# Mutating a minibinder against a bacterial PD(D/E)XK endonuclease domain-containing protein

An arginine in a loop marked the binding site on the target, a bacterial PD(D/E)XK endonuclease domain-containing protein. Arginine offers a partner positive charge, hydrogen bond donors and a flat face for rings to rest against.

Target sequence: MSYYNTNLASEFYVLSILHRLGADANLTLGNKKSVDIAVVKDAGNSVTVDVKGLAGKTSWPVDNVKEAKRNHYLVFVSYLGKISEPEVLPEVYVIPSGQVAKFTYHSPNGKRKVVPLGTLRKDAKKYKDAWHFIT

Starting binder, 73 residues: MTAYEKFLEKHLKFFRELIKGVKDPEEKEKYLEYARDHARQFFQIYGKEKLTLEDIKDAAYLGAAIAQWWLQQ

This is the structural model for those sequences.
Amino acid sequence: MSYYNTNLASEFYVLSILHRLGADANLTLGNKKSVDIAVVKDAGNSVTVDVKGLAGKTSWPVDNVKEAKRNHYLVFVSYLGKISEPEVLPEVYVIPSGQVAKFTYHSPNGKRKVVPLGTLRKDAKKYKDAWHFIT
Amino acid sequence: MTAYEKFLEKHLKFFRELIKGVKDPEEKEKYLEYARDHARQFFQIYGKEKLTLEDIKDAAYLGAAIAQWWLQQ
Repeated sequence: MSYYNTNLASEFYVLSILHRLGADANLTLGNKKSVDIAVVKDAGNSVTVDVKGLAGKTSWPVDNVKEAKRNHYLVFVSYLGKISEPEVLPEVYVIPSGQVAKFTYHSPNGKRKVVPLGTLRKDAKKYKDAWHFIT
Repeated sequence: MTAYEKFLEKHLKFFRELIKGVKDPEEKEKYLEYARDHARQFFQIYGKEKLTLEDIKDAAYLGAAIAQWWLQQ
């Protein structure tokens, strides 16, 4: 499965769930870096979302995740090695951008930053399926 | 030989050195399975970059550190 297909599938999965939950969610169509979805809330408030897809069970790259922003969230989507099985639901974590650093591993030379699935399973349980942050 | 096959060969060489202390053959195979998955995913994301030998070593070290944490839990 290509990285492009995995990311696109994850963006549409998240968008679909948000609409099923009644949110006014819209794709940005690549017009904003690190913002895949914008959610319009009451009183002119908005939430921005960056979606990270993972076909397997290893880790999500977060090299381009910038400083924490208020009302900005990352949604981590793993298909657990079963992305080609449409009946299998992905594992999802909804994490405020300011909390992502807690779960981030740096490569020895500092060039790569990732969020491991195992770390989220152990330490980020309160963010599992936490759609309420962005609805 | 494809660019991916060259990357995988070097990545596994570095990864095997990092797990040489693992004595149990079944445990070692689980690490190697993780290493292959990690290499495949890494190359899907970064393979369009001109990856130096140091980049490949760095990727293997990252994968090994994560595998030790995950597989030993």

All structures and binding changes here were computed, not measured in a laboratory.

In the starting model, that arginine, Arg112, met the binder's Phe42, Tyr46 and Glu49, and the binder's second and third helices covered the surrounding surface. Each mutant was built from and compared with the best design so far, called the reference.

## W69A

Swapping in W69A gave a stronger predicted binder. In the binder's third helix, Trp69 had lain against the target's Gly118, Thr119 and Lys122. Alanine only grazed target Tyr105, but binder Ile66 gained packing against that residue. Removing the bulky ring may have let the helix settle more comfortably. This mutant became the reference.

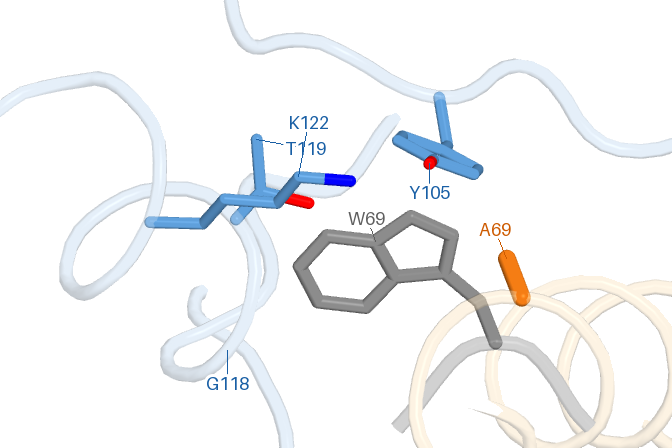
W69A, with the old side chain in gray, the new in orange, and target Tyr105, Gly118, Thr119 and Lys122 in blue. Here and below, any dashes link polar atoms that lie close in one sampled model; a bond that most other predictions lack is treated as absent in the text.

## D55Q

D55Q, when placed in the reference, shifted predicted binding very unfavorably. Asp55, in the binder's third helix, had formed a salt bridge with target Lys111. The mutant could not be placed reliably on the target, plausibly because neutral glutamine cannot pair charges with lysine.

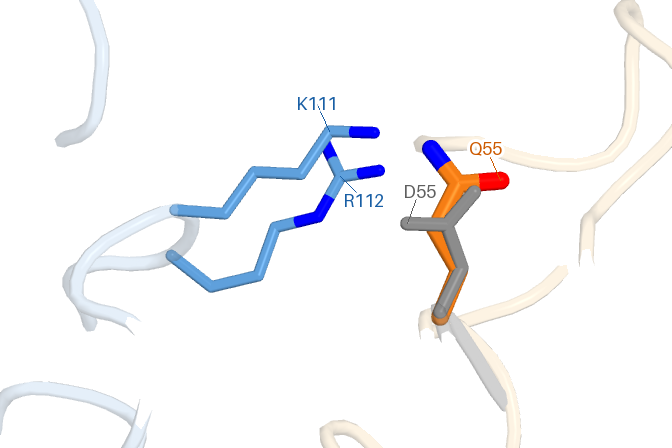
D55Q laid onto the reference pose, beside target Lys111 and Arg112.

## F15V and F42Y

With F15V and F42Y, the binder was predicted to far outperform the reference. Position 15, in its first helix, made no lasting target contact with either side chain. In the second helix, Tyr42 kept phenylalanine's packing against target Arg112 and added a hydrogen bond to it. Elsewhere, binder Asp55 gained packing against target Lys111, while binder Asp58 lost its bond to the side chain of target Asn109.

The new hydroxyl is a likely explanation, although neither mutation was tested alone. Both were carried forward.

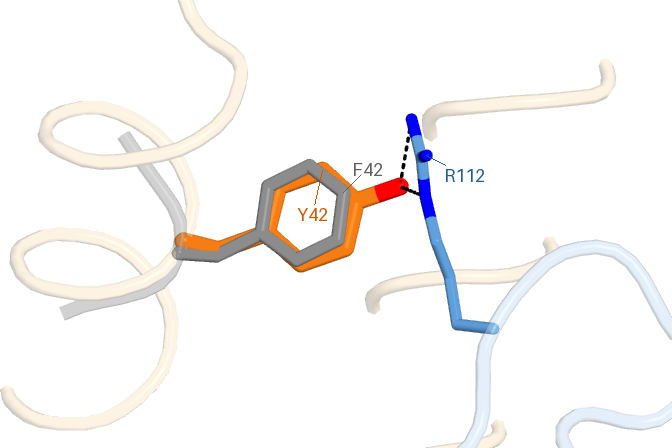
F42Y beside target Arg112.

## Y46R

Given Y46R, the mutant was expected to fall far short of the reference. Tyr46, in the binder's second helix, had hydrogen-bonded to target Asp63 and rested against Arg112. No dependable binding mode emerged with arginine, whose positive charge may have been repelled by the target's Lys111 and Arg112.

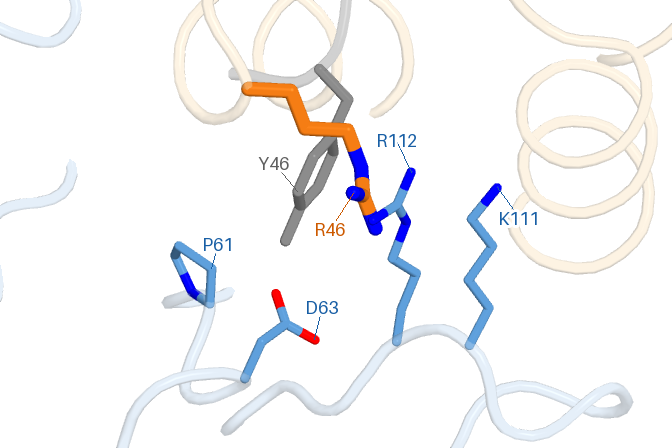
Y46R laid onto the reference pose, with target Pro61, Asp63, Lys111 and Arg112.

## Y42I

Once Y42I was introduced, predicted binding decreased sharply relative to the reference, and the binder's placement became uncertain. Branched isoleucine has neither the flat ring nor the hydroxyl that seemed to suit binder Tyr42 to target Arg112.

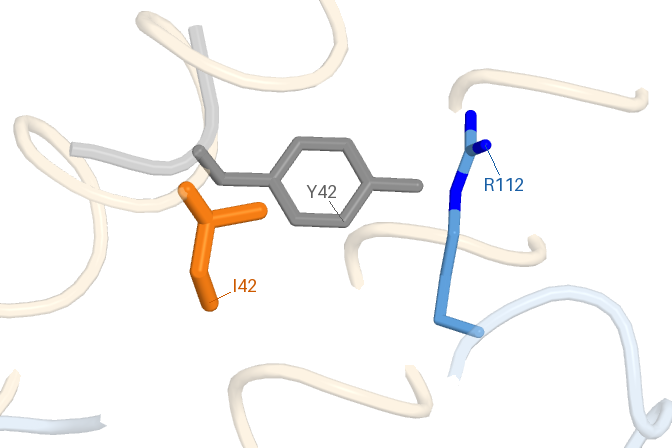
Y42I laid onto the reference pose, next to target Arg112.

## Q44F and E49D

Adding Q44F and E49D made predicted binding much weaker. In the binder's second helix, Phe44 traded a hydrogen bond to the backbone of target Met1 for packing against Tyr3. In the following loop, Asp49 lost glutamate's salt bridge to target Arg112, probably because it is one carbon shorter. Binder Gln73 gained packing against target Lys122, while binder Asp55 lost its packing against Lys111. Either mutation could have caused the decline.

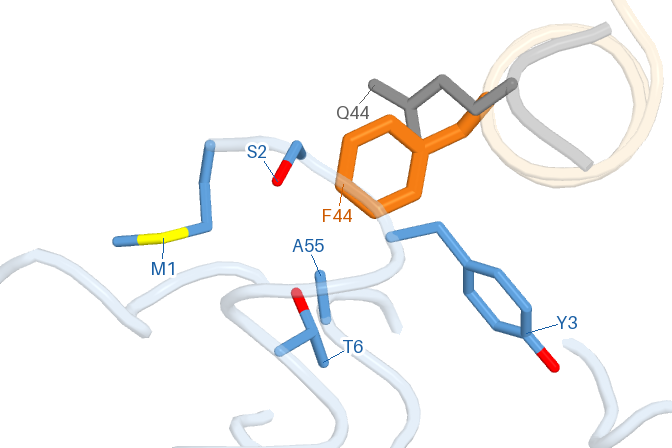
Q44F among target Met1, Ser2, Tyr3, Thr6 and Ala55.

## D58L

Swapping in D58L left a far weaker predicted binder, with no trustworthy pose. From the third helix, binder Asp58 had hydrogen-bonded to target Ser107 and the backbone of Asn109. Leucine has a similar shape but cannot accept these bonds, suggesting that this target loop needs a polar partner.

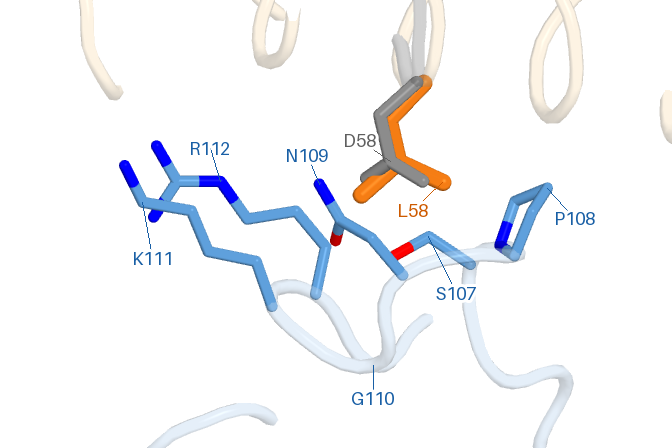
D58L laid onto the reference pose, along target residues Ser107 to Arg112.

## D37T and L62T

D37T and L62T, placed together in the reference, left predicted binding about where it was. In the binder's second helix, Thr37 packed against target Thr58, which aspartate had only brushed. In the third, Thr62 kept leucine's contact with target Tyr105 but lost Ser107 and Val114. Packing also lapsed between binder Tyr42 and target Arg112, and between binder Asp55 and target Lys111. Gains and losses may have cancelled, and neither mutation was kept.

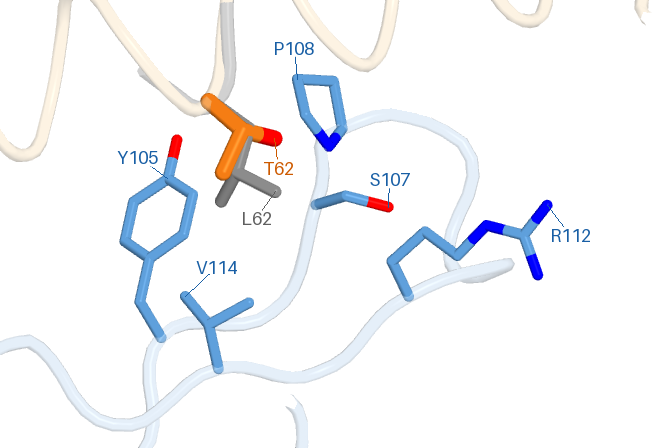
L62T with target Tyr105, Ser107, Pro108, Arg112 and Val114.

## Q41S and Y46Q

Carrying Q41S and Y46Q, the binder greatly underperformed the reference in the prediction. Its second-helix Gln41 had touched target Leu54 and hydrogen-bonded to Thr58 and the Ser59 backbone. Serine may be too short to reach them, and Gln46 offers no ring to target Arg112. The complex was too uncertain to interpret, and the two effects could not be separated.

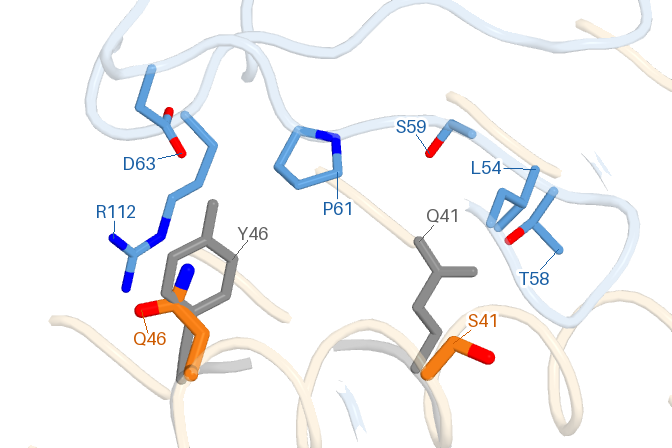
Q41S and Y46Q laid onto the reference pose, with target Leu54, Thr58, Ser59, Pro61, Asp63 and Arg112.

## L62Y

Given L62Y, the mutant was expected to bind less well than the reference. Binder Tyr62 kept leucine's contacts with target Tyr105, Ser107 and Val114 and added Arg112, while binder Asp37 gained packing against target Thr58. These contacts do not explain the loss, though the ring may have crowded the site.

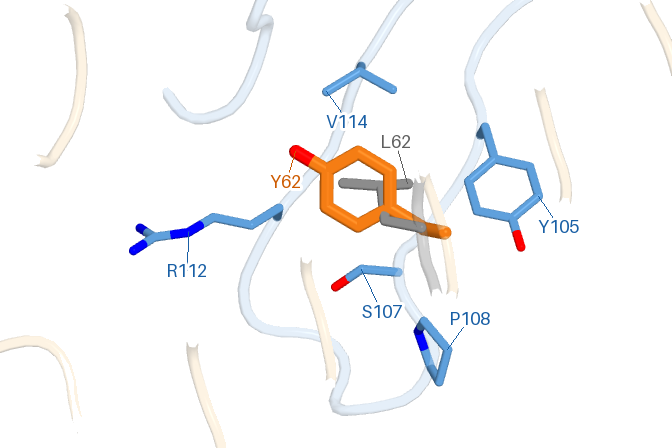
L62Y amid target Tyr105, Ser107, Pro108, Arg112 and Val114.

## D55W

Once D55W was in place, binding was expected to drop steeply, and no reliable complex emerged. Tryptophan, like glutamine before it, removed the charge that binder Asp55 had offered target Lys111. Similar losses from such different side chains pointed to the salt bridge.

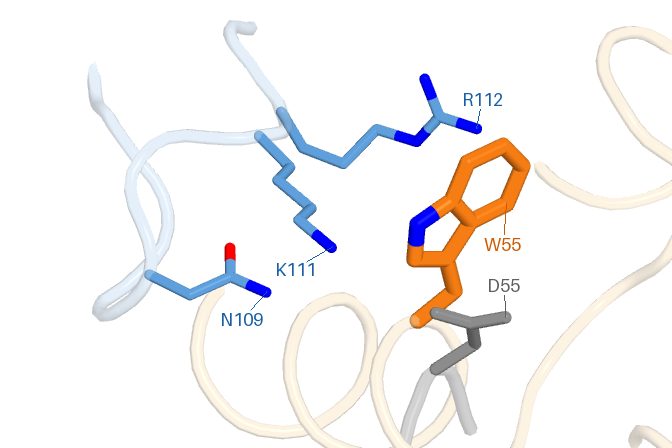
D55W near target Asn109, Lys111 and Arg112.

## H38L and Y61I

Adding H38L and Y61I made modelled binding far weaker. His38, in the binder's second helix, had lightly touched target Thr58 and Ser59, and Tyr61, in the third, had leaned on target Pro108. Aromatic rings pair well with proline, so losing one may have mattered, but the mutant's pose was doubtful and neither change was isolated.

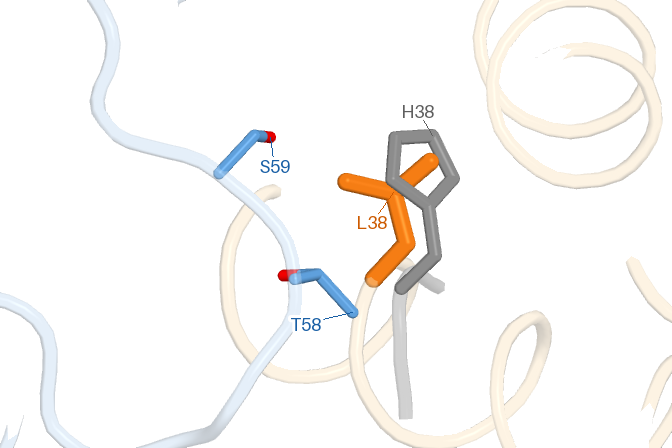
H38L beside target Thr58 and Ser59.

## Q44E

Swapping in Q44E produced a stronger predicted binder. The hydrogen bond from binder position 44 moved from the backbone of target Met1 to that of Tyr3, perhaps because a carboxylate is a good acceptor for a backbone NH. Binder Asp58 regained its bond to the target's Asn109 side chain, binder Leu62 reached target Arg112, and binder Ile66 shifted from target Tyr105 to Thr58. This mutant became the reference.

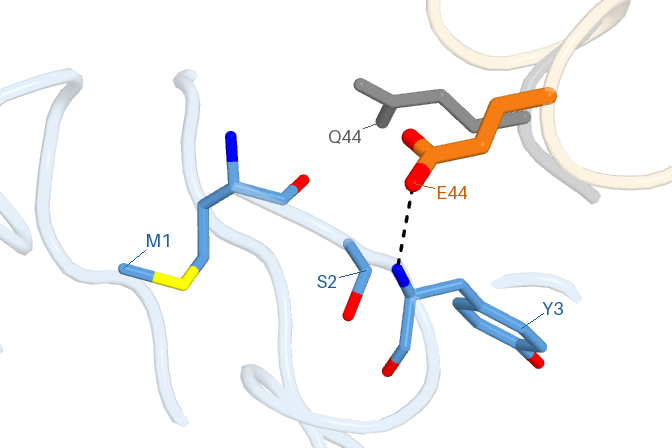
Q44E with target Met1, Ser2 and Tyr3.

## Q41L and D58Y

Q41L and D58Y, when placed in the reference, shifted predicted binding far downward and left the docking unresolved. Binder Leu41 could not supply glutamine's hydrogen bonds to target Thr58 and Ser59, and Tyr58 was probably too large to replace aspartate at target Ser107 and Asn109. Either change might have sufficed.

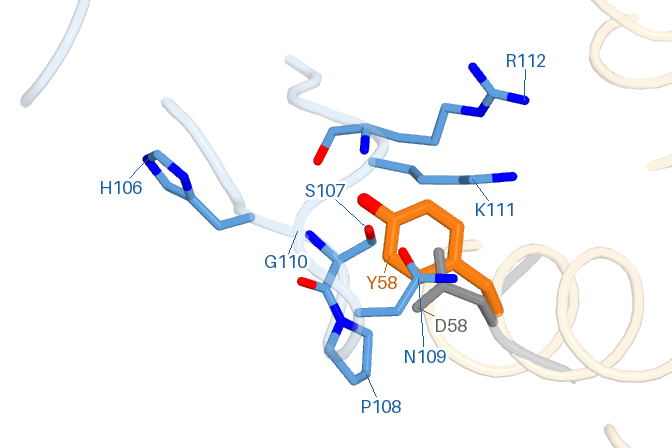
D58Y laid onto the reference pose, along target residues His106 to Arg112.

## L62F

With L62F, the binder was predicted to perform far below the reference. Phe62 spread onto target His106, Ser107 and Pro108, beyond leucine's contacts. However, the binder's Tyr61, Ala65 and Ile66 lost their packing against target Pro108, Tyr105 and Thr58, respectively. The ring apparently gained its contacts at its neighbors' expense.

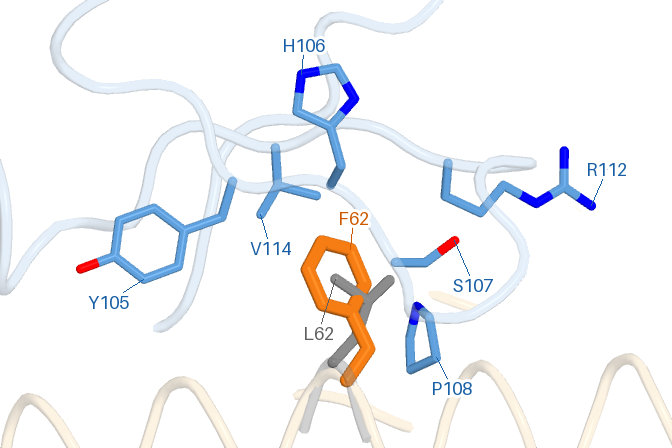
L62F with target Tyr105, His106, Ser107, Pro108, Arg112 and Val114.

## Y34L

Given Y34L, the mutant was expected to surpass the reference. Tyr34, in the binder's second helix, had hydrogen-bonded to the backbone of target Lys57 and packed against Thr58, whereas leucine only skimmed Thr58. The contacts do not account for the gain. Y34L was carried forward.

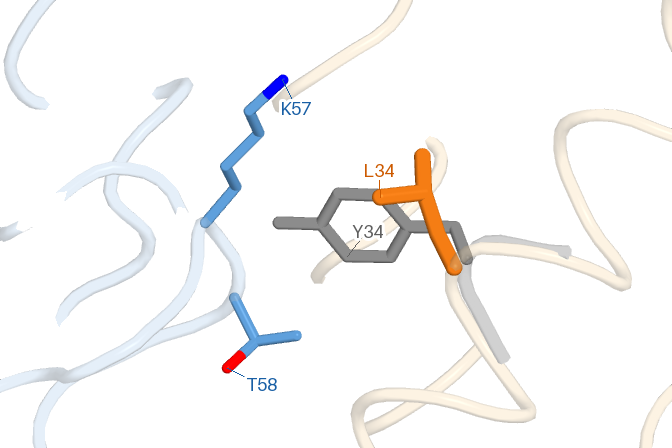
Y34L beside target Lys57 and Thr58.

## Y61F

Once Y61F was introduced, predicted binding stayed about level with the reference. Binder Phe61 rested on target Pro108 as tyrosine had, suggesting that the hydroxyl contributed little. The reference kept Tyr61.

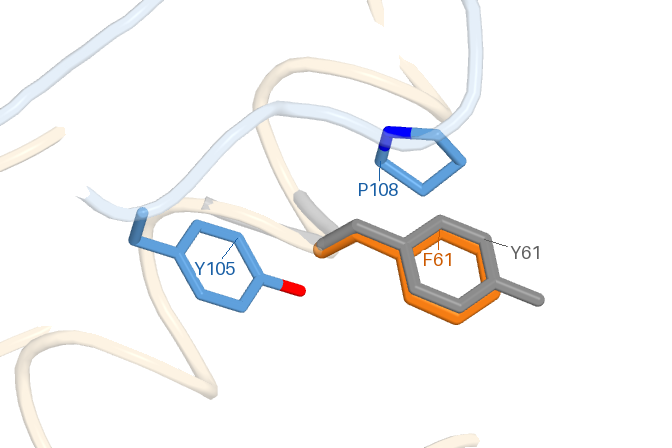
Y61F with target Tyr105 and Pro108.

## D37E and E44Q

Adding D37E and E44Q made little difference to predicted binding. The binder's longer Glu37 hydrogen-bonded to the backbone of target Lys57 and packed against Thr58. Binder Gln44 left target Ser2 and Tyr3 and returned to the Met1 backbone. The first change may have offset the second, and neither was kept.

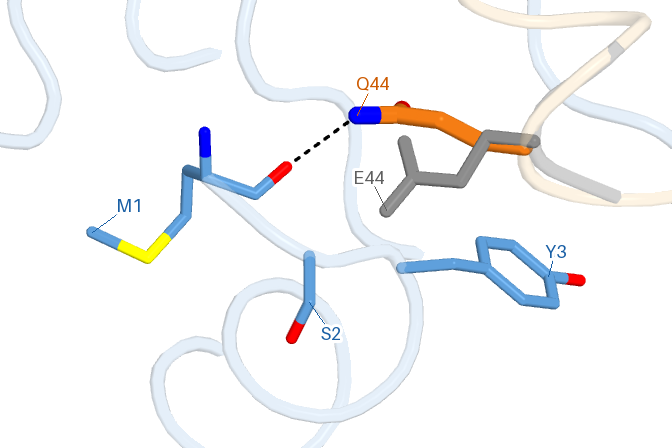
E44Q with target Met1, Ser2 and Tyr3.

## The final design and what the target favors

The best design was the Y34L mutant, which also carried F15V, F42Y, Q44E and W69A. It was predicted to bind far better than the start, with a confidently modelled interface.

Final sequence: MTAYEKFLEKHLKFVRELIKGVKDPEEKEKYLELARDHARQYFEIYGKEKLTLEDIKDAAYLGAAIAQAWLQQ

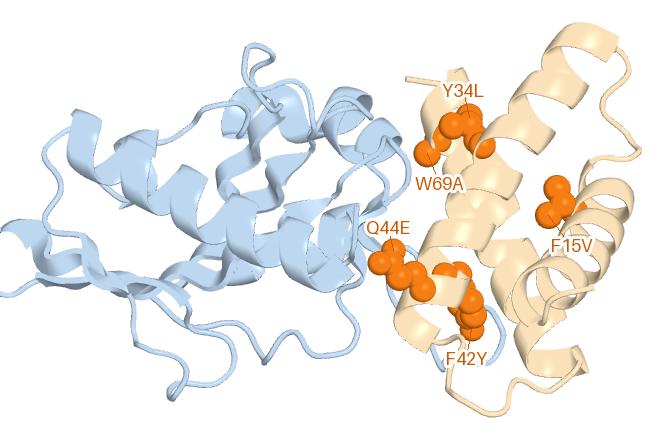
The final complex, with the target in pale blue, the binder in pale orange, and side chains that differ from the start as orange spheres.

The predictions favored surrounding target Arg112 with the binder's Tyr42 and Tyr46, which combine rings with hydrogen bonding, and Glu49, long enough for a salt bridge. Along the same target loop, they favored binder Asp55 opposite Lys111, Asp58 at Ser107 and Asn109, and an aromatic ring at position 61 over Pro108. Exposed target backbone was served by the binder's Gln41 and Glu44.

More contact was not always better. The models preferred leucine to either ring tried at binder position 62, and the smaller Leu34 and Ala69 to the original aromatics. They argue against bulky rings at those positions, against removing the acids at 55 and 58, and against replacing the tyrosines beside target Arg112 with aliphatic or positively charged side chains.